Client: How does this nanobody sit on its target, the addiction module toxin RelE from Actinomycetes?

Target: MVTRKLKPAKVLQLARKAAREHGASIEEDPARGKGSHRLFHVRDRETGDHLASFTLTGHQRELSWMVLRSIETQLASIFGEKWMEEK

Starting nanobody: QVKLQESGGGLVQPGGSLRLSCASSVPITSFDALGWYRQAPGKQRELVAGIEGSGRTHYADSVKGRFTISRDDAKNTVFLQMNSLTTEDTAVYYCNADLERGGRRIDYWGQGTQVTVSS

Here is the predicted structure of the unmutated complex.
């Protein structure tokens, strides 16, 4: 698994998979999305509590390594370390 | 054996400045990216600033314009210049170095240096 070459759609796919595995859900906030930026919220599935938010660009190009590391780090407490790596 | 050692942390008043250093036991040109992360008590670890082998830099929005990451390849050292500090910048700051080898990501962490911004 090479996390350095992920596109926004793949990141979202991995996040939704990790959310399912950890009793969480991901919903997009279309009211706050603008142009190429999309906002997502991670919520506890049972309680509905907001756990985190993150943004992804709407483009289809590979994200920079630092953007990927930032998202991975931001959600690690919910999804575990290195959750962007498929097993 | 790769080792990263942070230094330069301490107590500083709001509005003050600090410069953190991260010394590497190996050439920092051997890494694809280097970065500074921070973790405050009760909060998640966050990426503060990063610099790629290309020289491209990245910053968290909360520090953009106030913090500057830089590197000195001859000294095998990465720096974080922190200006206009606020109490919200209080955290342990960690150096991280990252490389891709054989399709796998390998990273190394320092032990951290405490930054405390308090009046």
């Amino acid at each position: 698994m090479v996390t350095r070459k992920l596109k926004p759609a793949k990141v979202l796919q991995l996040a939704r998979k990790a959310a399912r595995e950890h009793g969480a859900s991901i919903e997009e906030d279309p009211a706050r999305g603008k142009g190429s930026h999309r906002l997502f919220h991670v919520r506890d599935r049972e309680t509905g509590d907001h756990l985190a938010s993150f943004t992804l660009t709407g483009h289809q190009r590979e994200l920079s390594w630092m953007v990927l590391r930032s998202i991975e780090t931001q959600l690690a407490s919910i999804f575990g370390e290195k959750w962007m790596e498929e097993k | 054996q790769v080792k990263l050692q942070e230094s330069g942390g301490g107590l500083v008043q709001p509005g003050g400045s600090l410069r953190l250093s991260c010394a590497s036991s190996v050439p920092i040109t051997s890494f694809d990216a280097l970065g500074w992360y921070r973790q405050a008590p009760g909060k998640q670890r966050e990426l503060v600033a990063g610099i790629e082998g290309s020289g491209r830099t990245h910053y968290a929005d909360s520090v953009k314009g106030r913090f500057t990451i830089s590197r000195d390849d001859a000294k095998n050292t990465v720096f974080l210049q922190m200006n206009s500090l606020t109490t919200e910048d209080t955290a342990v700051y960690y150096c991280n170095a990252d490389l891709e080898r054989g399709g796998r990501r390998i990273d190394y962490w320092g032990q951290g240096t405490q930054v405390t911004v308090s009046s």

Consultant: Every structure and binding change here is a computed prediction, not an observation. Numbering is sequential along each chain.

The nanobody's framework lies against a target helix, with Leu47 on the target's Met66 and Ser70, and Tyr37 and Arg45 on its Thr73. The binder's Asp32 and Asp98 form salt bridges to target Arg4, and its Asp107 to target Arg69. In CDR3, Arg105 pairs with the target's Glu72 and Glu85.

Client: Does D32S/L34K/G50S/L99Y make a better or a worse binder?

Consultant: A worse one, by prediction, with no reliable pose. Ser32 cannot keep the salt bridge to target Arg4. The other positions had little or no target contact.

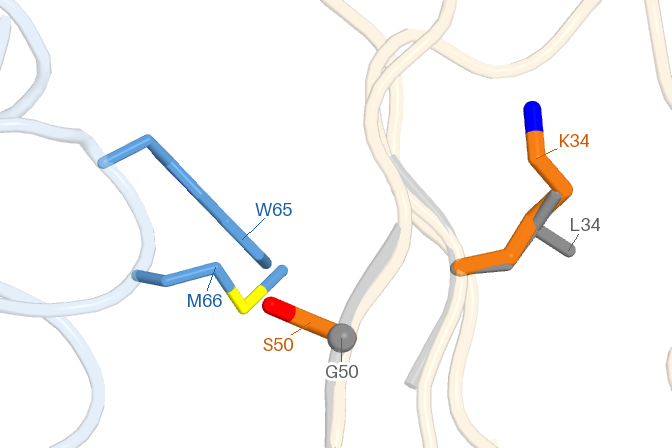
G50S and L34K near Trp65 and Met66, with old side chains gray, new ones orange and target residues blue. Only one of the repeated predictions is pictured each time, with dashes for its possible hydrogen bonds; the text follows the consensus of the predictions, so the two can differ.

Client: Is D32R/N96I/D98F/G103S an improvement or a regression?

Consultant: A predicted regression, without a dependable pose. Both acids paired with target Arg4 disappear, and the binder's new Arg32 might repel it.

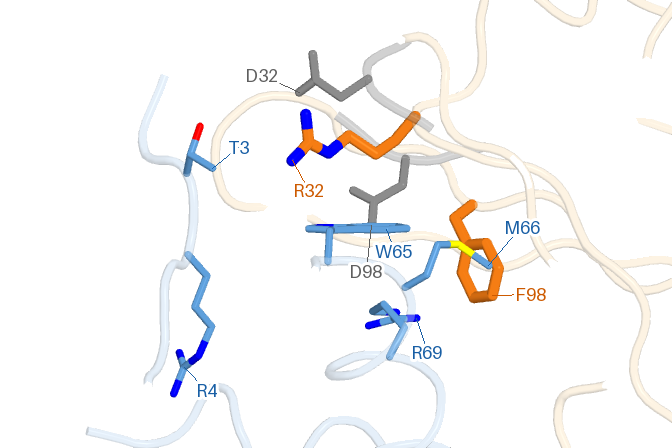
D98F and D32R near target Arg4, Trp65 and Arg69.

Client: Should I expect G50N/L99N/G103L/R105P to boost binding?

Consultant: No, expect a decline, with the pose uncertain. Proline cannot replace the binder's Arg105 bridges to target Glu72 and Glu85, and may distort the loop.

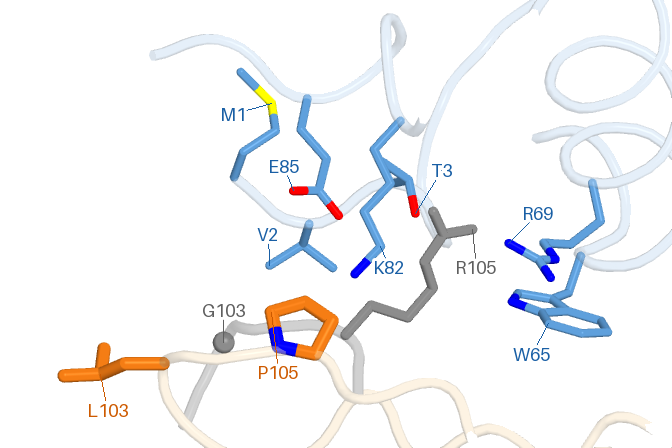
R105P and G103L near target Val2, Lys82 and Glu85.

Client: What does G50D/E52M/D98T/R105M do to the interaction?

Consultant: It is predicted to loosen, and no clear pose emerges. Neutral side chains at binder positions 98 and 105 give up salt bridges to target Arg4, Glu72 and Glu85.

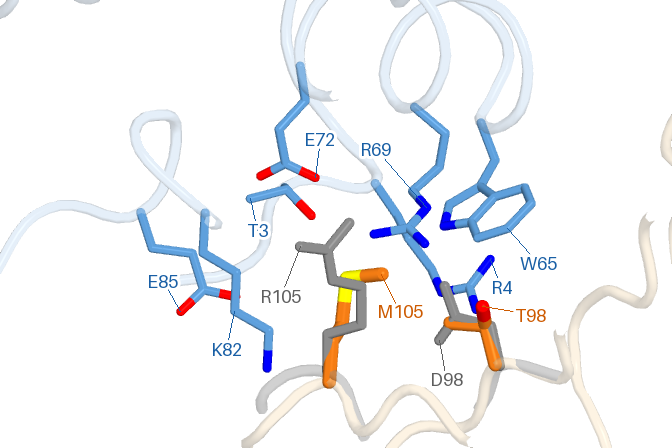
R105M and D98T near target Arg4, Glu72 and Glu85.

Client: After G50L/D98E/R104E/D107T, how well does it bind?

Consultant: Far better in the model, so this becomes the running best. Where glycine only grazed target Met66, the binder's Leu50 packs against both Met66 and Trp65. Its longer Glu98 trades target Arg4 for Arg69, taking over the bridge from Asp107, while Thr107 rests on target Lys82. Glu104 makes no steady contact, and Tyr37 loses a hydrogen bond to target Arg69. Added hydrophobic packing and the rearranged bridge plausibly help, but neither is isolated.

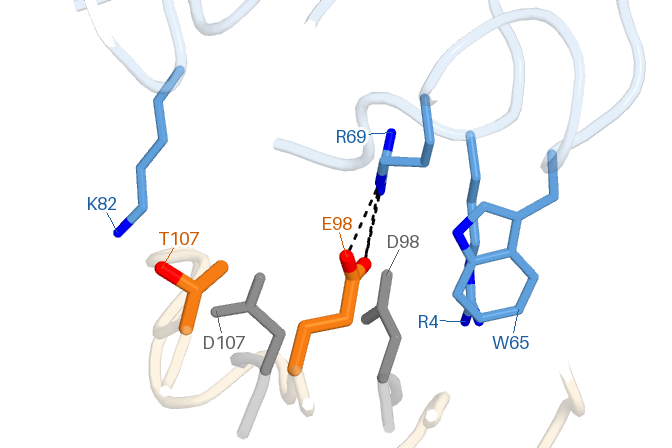
D98E and D107T near target Arg4, Trp65, Arg69 and Lys82.

Client: Does D32G/E98Q/G103H/I106T make it stickier?

Consultant: No, it is predicted to be far less sticky and has no settled pose. Gln98 keeps glutamate's length but lacks the charge that paired with target Arg69. The other positions only brushed the target.

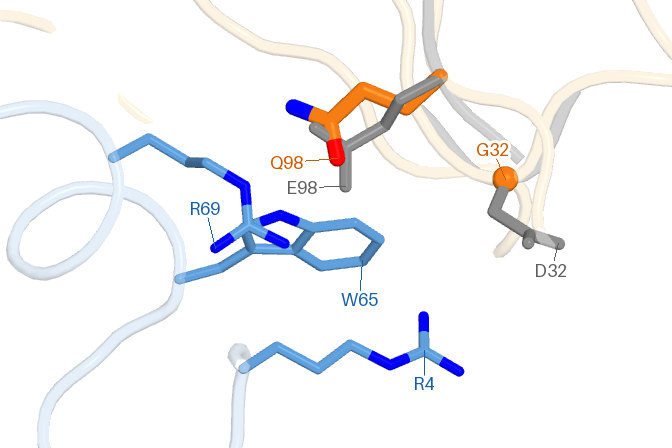
E98Q and D32G near target Arg4, Trp65 and Arg69.

Client: Is the binder better or worse with H58Y/Y59L/G103D/R105H?

Consultant: Much worse, the prediction says, and its placement is unclear. A short, mostly neutral histidine at 105 is unlikely to bridge target Glu72 and Glu85. The binder's His58, which lay against target Met66, also changes.

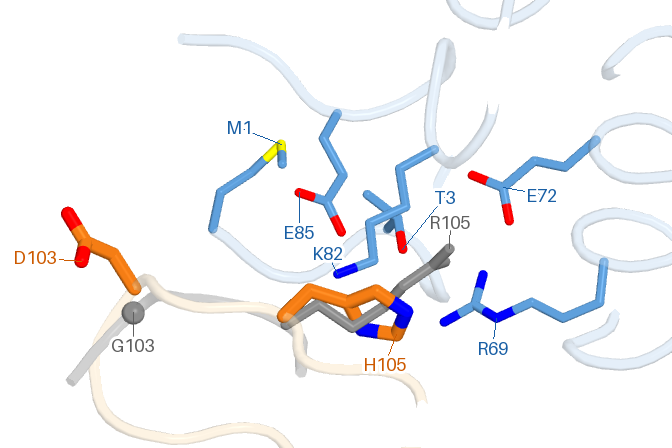
R105H and G103D near target Glu72, Lys82 and Glu85.

Client: Does L50S/Y59R/E98A/R105Y improve on the running best?

Consultant: No, it is a large predicted regression with no trustworthy pose. Small, polar Ser50 offers little to the target's Trp65 and Met66, and neither Ala98 nor Tyr105 can form salt bridges.

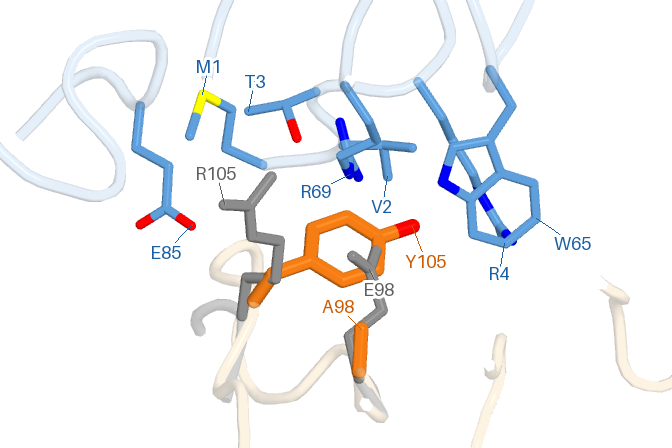
R105Y and E98A near target Trp65, Arg69 and Glu85.

Client: Is a boost likely from Y59R/R105K/I106P/T107A?

Consultant: No, expect a steep decline and an unresolved pose. Lys105 stays positive but may not span two target glutamates as arginine's broad tip does. Pro106 could also bend the loop, and Ala107 has less to offer target Lys82.

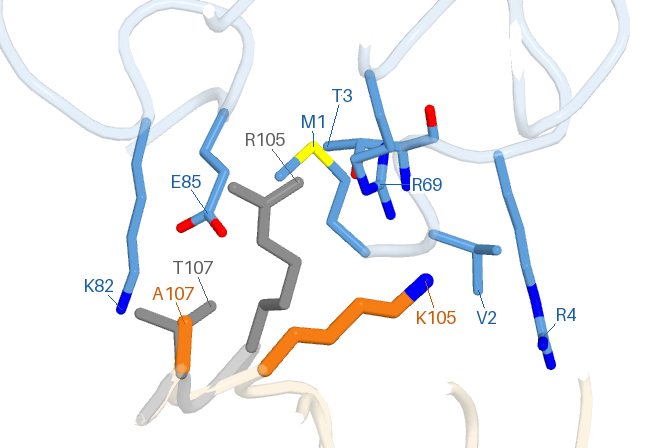
R105K and T107A near target Arg69, Lys82 and Glu85.

Client: How does L34F/G53S/E98D/G102R affect the interaction?

Consultant: It loosens greatly in the model, with no convincing pose. Of these positions, only 98 had steady target contact. Aspartate served there in the starting design, paired with target Arg4, but may be too short to reach Arg69, whose Asp107 partner is now gone.

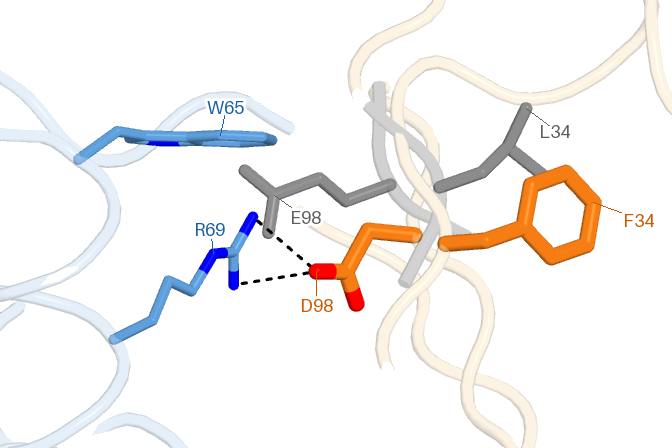
E98D and L34F near target Trp65 and Arg69.

Client: How well does it bind after D32R/H58F/Y59I/E100D?

Consultant: Much less well, by prediction, though it keeps a pose. The binder's Arg32 touches target Met1 but brings positive charge close to Arg69, and the shorter Asp100 loses target Val2. Phe58 still covers target Met66, while Leu47 slips off it. Repulsion and lost packing may both contribute.

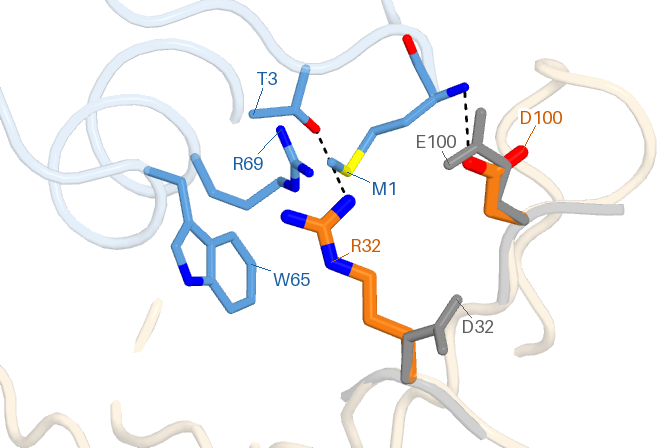
D32R and E100D near target Met1, Trp65 and Arg69.

Client: Is it stickier with S30R/E52D/Y59Q/G102R?

Consultant: Yes, it is predicted to be stickier, and becomes the running best. The mutated positions hardly explain why: Asp52 lies against target Trp65 as glutamate did, Gln59 still skims target Met66, and neither arginine makes steady contact. Elsewhere, the binder's Leu47 gains packing on target Ser70 and its Leu50 on Arg69, though Glu98 and Thr107 lose some.

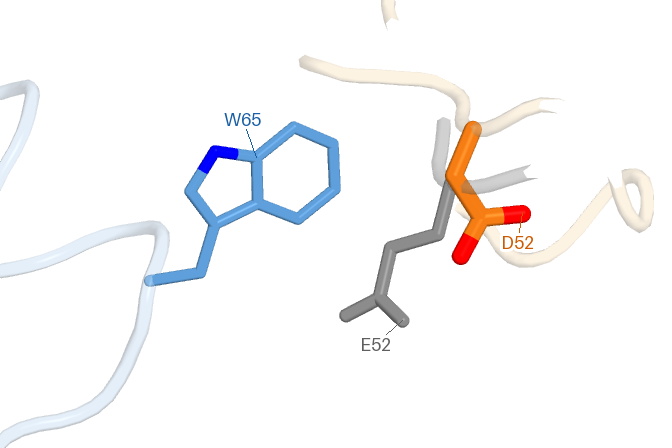
E52D beside target Trp65.

Client: Would L34F/G53S/L99I/G103P give a better or a worse binder?

Consultant: A better one in the model, and it takes over as the running best. Pro103 just grazes target Glu85, and the other three have no steady contact. However, the binder's Glu104 now forms a salt bridge with target Lys82, perhaps because proline stiffens the loop. L34F, G53S and G102R are now all tolerated, which points to E98D as the problem in their earlier combination.

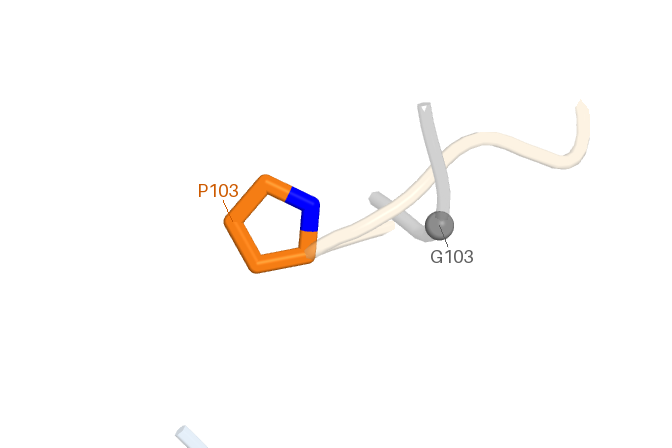
G103P, with no target residue close enough to draw.

Client: Is L50G/R56K/E98D/R105L a step forward or back?

Consultant: A long step back, by prediction, with no firm pose. Gly50 removes the side chain covering target Trp65, Met66 and Arg69. Asp98 shortens the acid facing Arg69, and Leu105 cannot pair with the target's glutamates.

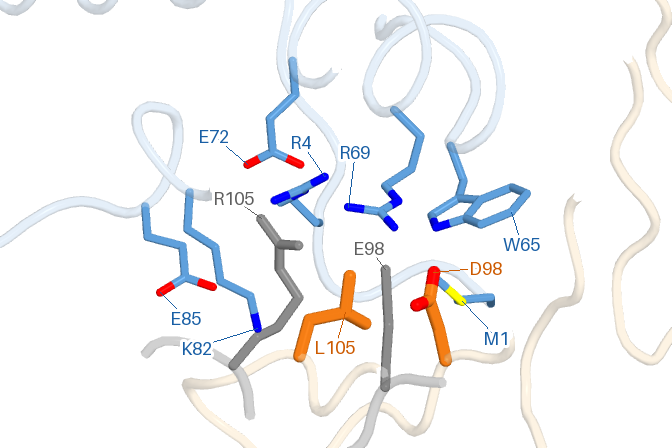
R105L and E98D near target Arg69, Glu72 and Glu85.

Client: Should L50R/H58G/E100D/E104D strengthen binding?

Consultant: No, expect a sharp drop and a doubtful pose. Arg50 puts positive charge where leucine touched target Arg69, and Gly58 gives up packing on target Trp65 and Met66. The shortened acids may also miss the target's Val2 and Lys82.

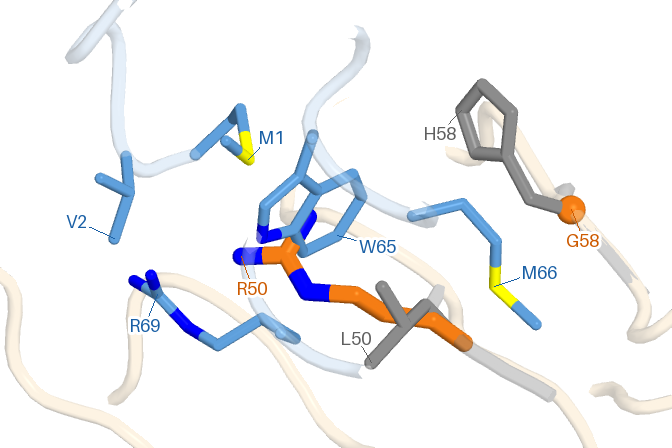
L50R and H58G near target Trp65, Met66 and Arg69.

Client: What happens to the interaction with D32N/D52A/R56F/E104L?

Consultant: It is predicted to loosen considerably, leaving the pose undetermined. Leu104 cannot keep the salt bridge to target Lys82, and Ala52 offers less surface to target Trp65. Binder positions 32 and 56 had no steady contact.

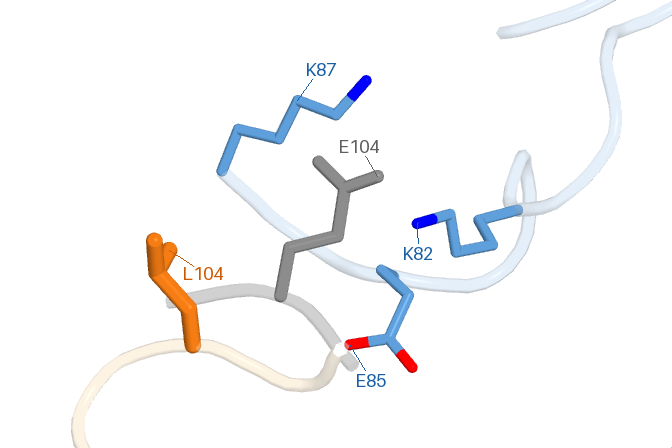
E104L near target Lys82, Glu85 and Lys87.

Client: And how does it bind after L50I/I51D/S53G/E98P?

Consultant: Far less well in the model, with no credible pose. Pro98 removes the acid paired with target Arg69, and Asp51 puts charge at a normally buried nanobody position. With those alongside, Ile50 cannot be judged on its own.

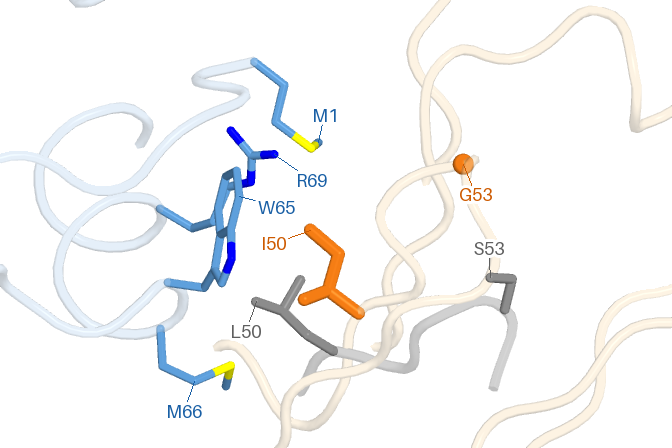
L50I and S53G near target Trp65, Met66 and Arg69.

Client: Does Q59Y/E98D/E104R/T107E add stickiness?

Consultant: No, it is predicted to be much less sticky, and cannot be placed reliably. Arg104 turns an attraction to target Lys82 into likely repulsion, Glu107 replaces the threonine resting on that lysine, and position 98 is shortened again.

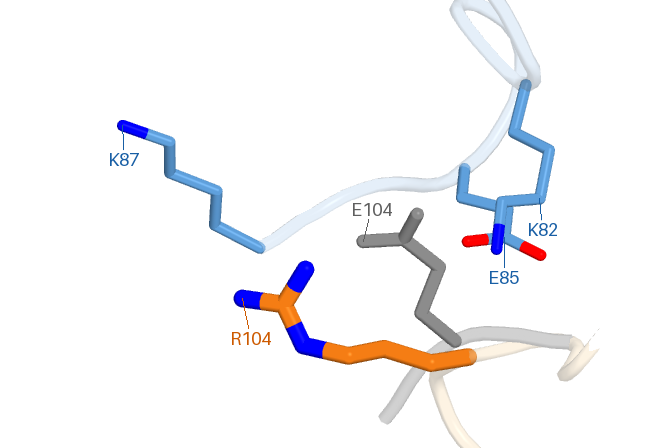
E104R near target Lys82, Glu85 and Lys87.

Client: Which design comes out best overall?

Consultant: The candidate that accumulates G50L/D98E/R104E/D107T, S30R/E52D/Y59Q/G102R and L34F/G53S/L99I/G103P. It has a confidently modelled interface and is predicted to bind far better than the starting design.

Final nanobody: QVKLQESGGGLVQPGGSLRLSCASSVPITRFDAFGWYRQAPGKQRELVALIDSSGRTHQADSVKGRFTISRDDAKNTVFLQMNSLTTEDTAVYYCNAEIERRPERITYWGQGTQVTVSS

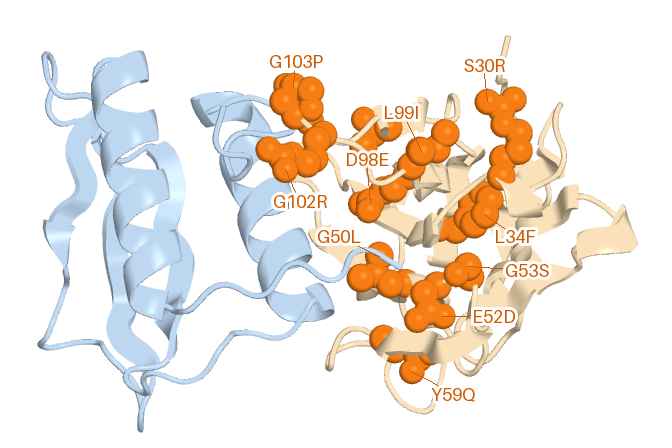
The final complex, with the target pale blue, the binder pale orange and side chains that differ from the start as orange spheres.

Client: So what does this target want from a binder?

Consultant: The predictions favor covering the target's Trp65 and Met66 with the binder's Leu47, Leu50 and His58, edged by Asp52. Framework residues Tyr37, Gln44 and Arg45 hold the target's Thr73, Gln74, Ser77 and Glu81.

They also favor long charged side chains: the binder's Glu98 for target Arg69, Glu104 for Lys82, and Arg105 for Glu72 and Glu85. Glu100 adds packing on target Val2, and Thr107 on Lys82.

They argue against shortening or neutralizing those acids, replacing Arg105, shrinking Leu50, or adding positive charge near target Arg69 or Lys82. Every candidate changes four residues together, so these preferences are inferences, best supported at binder positions 98 and 105.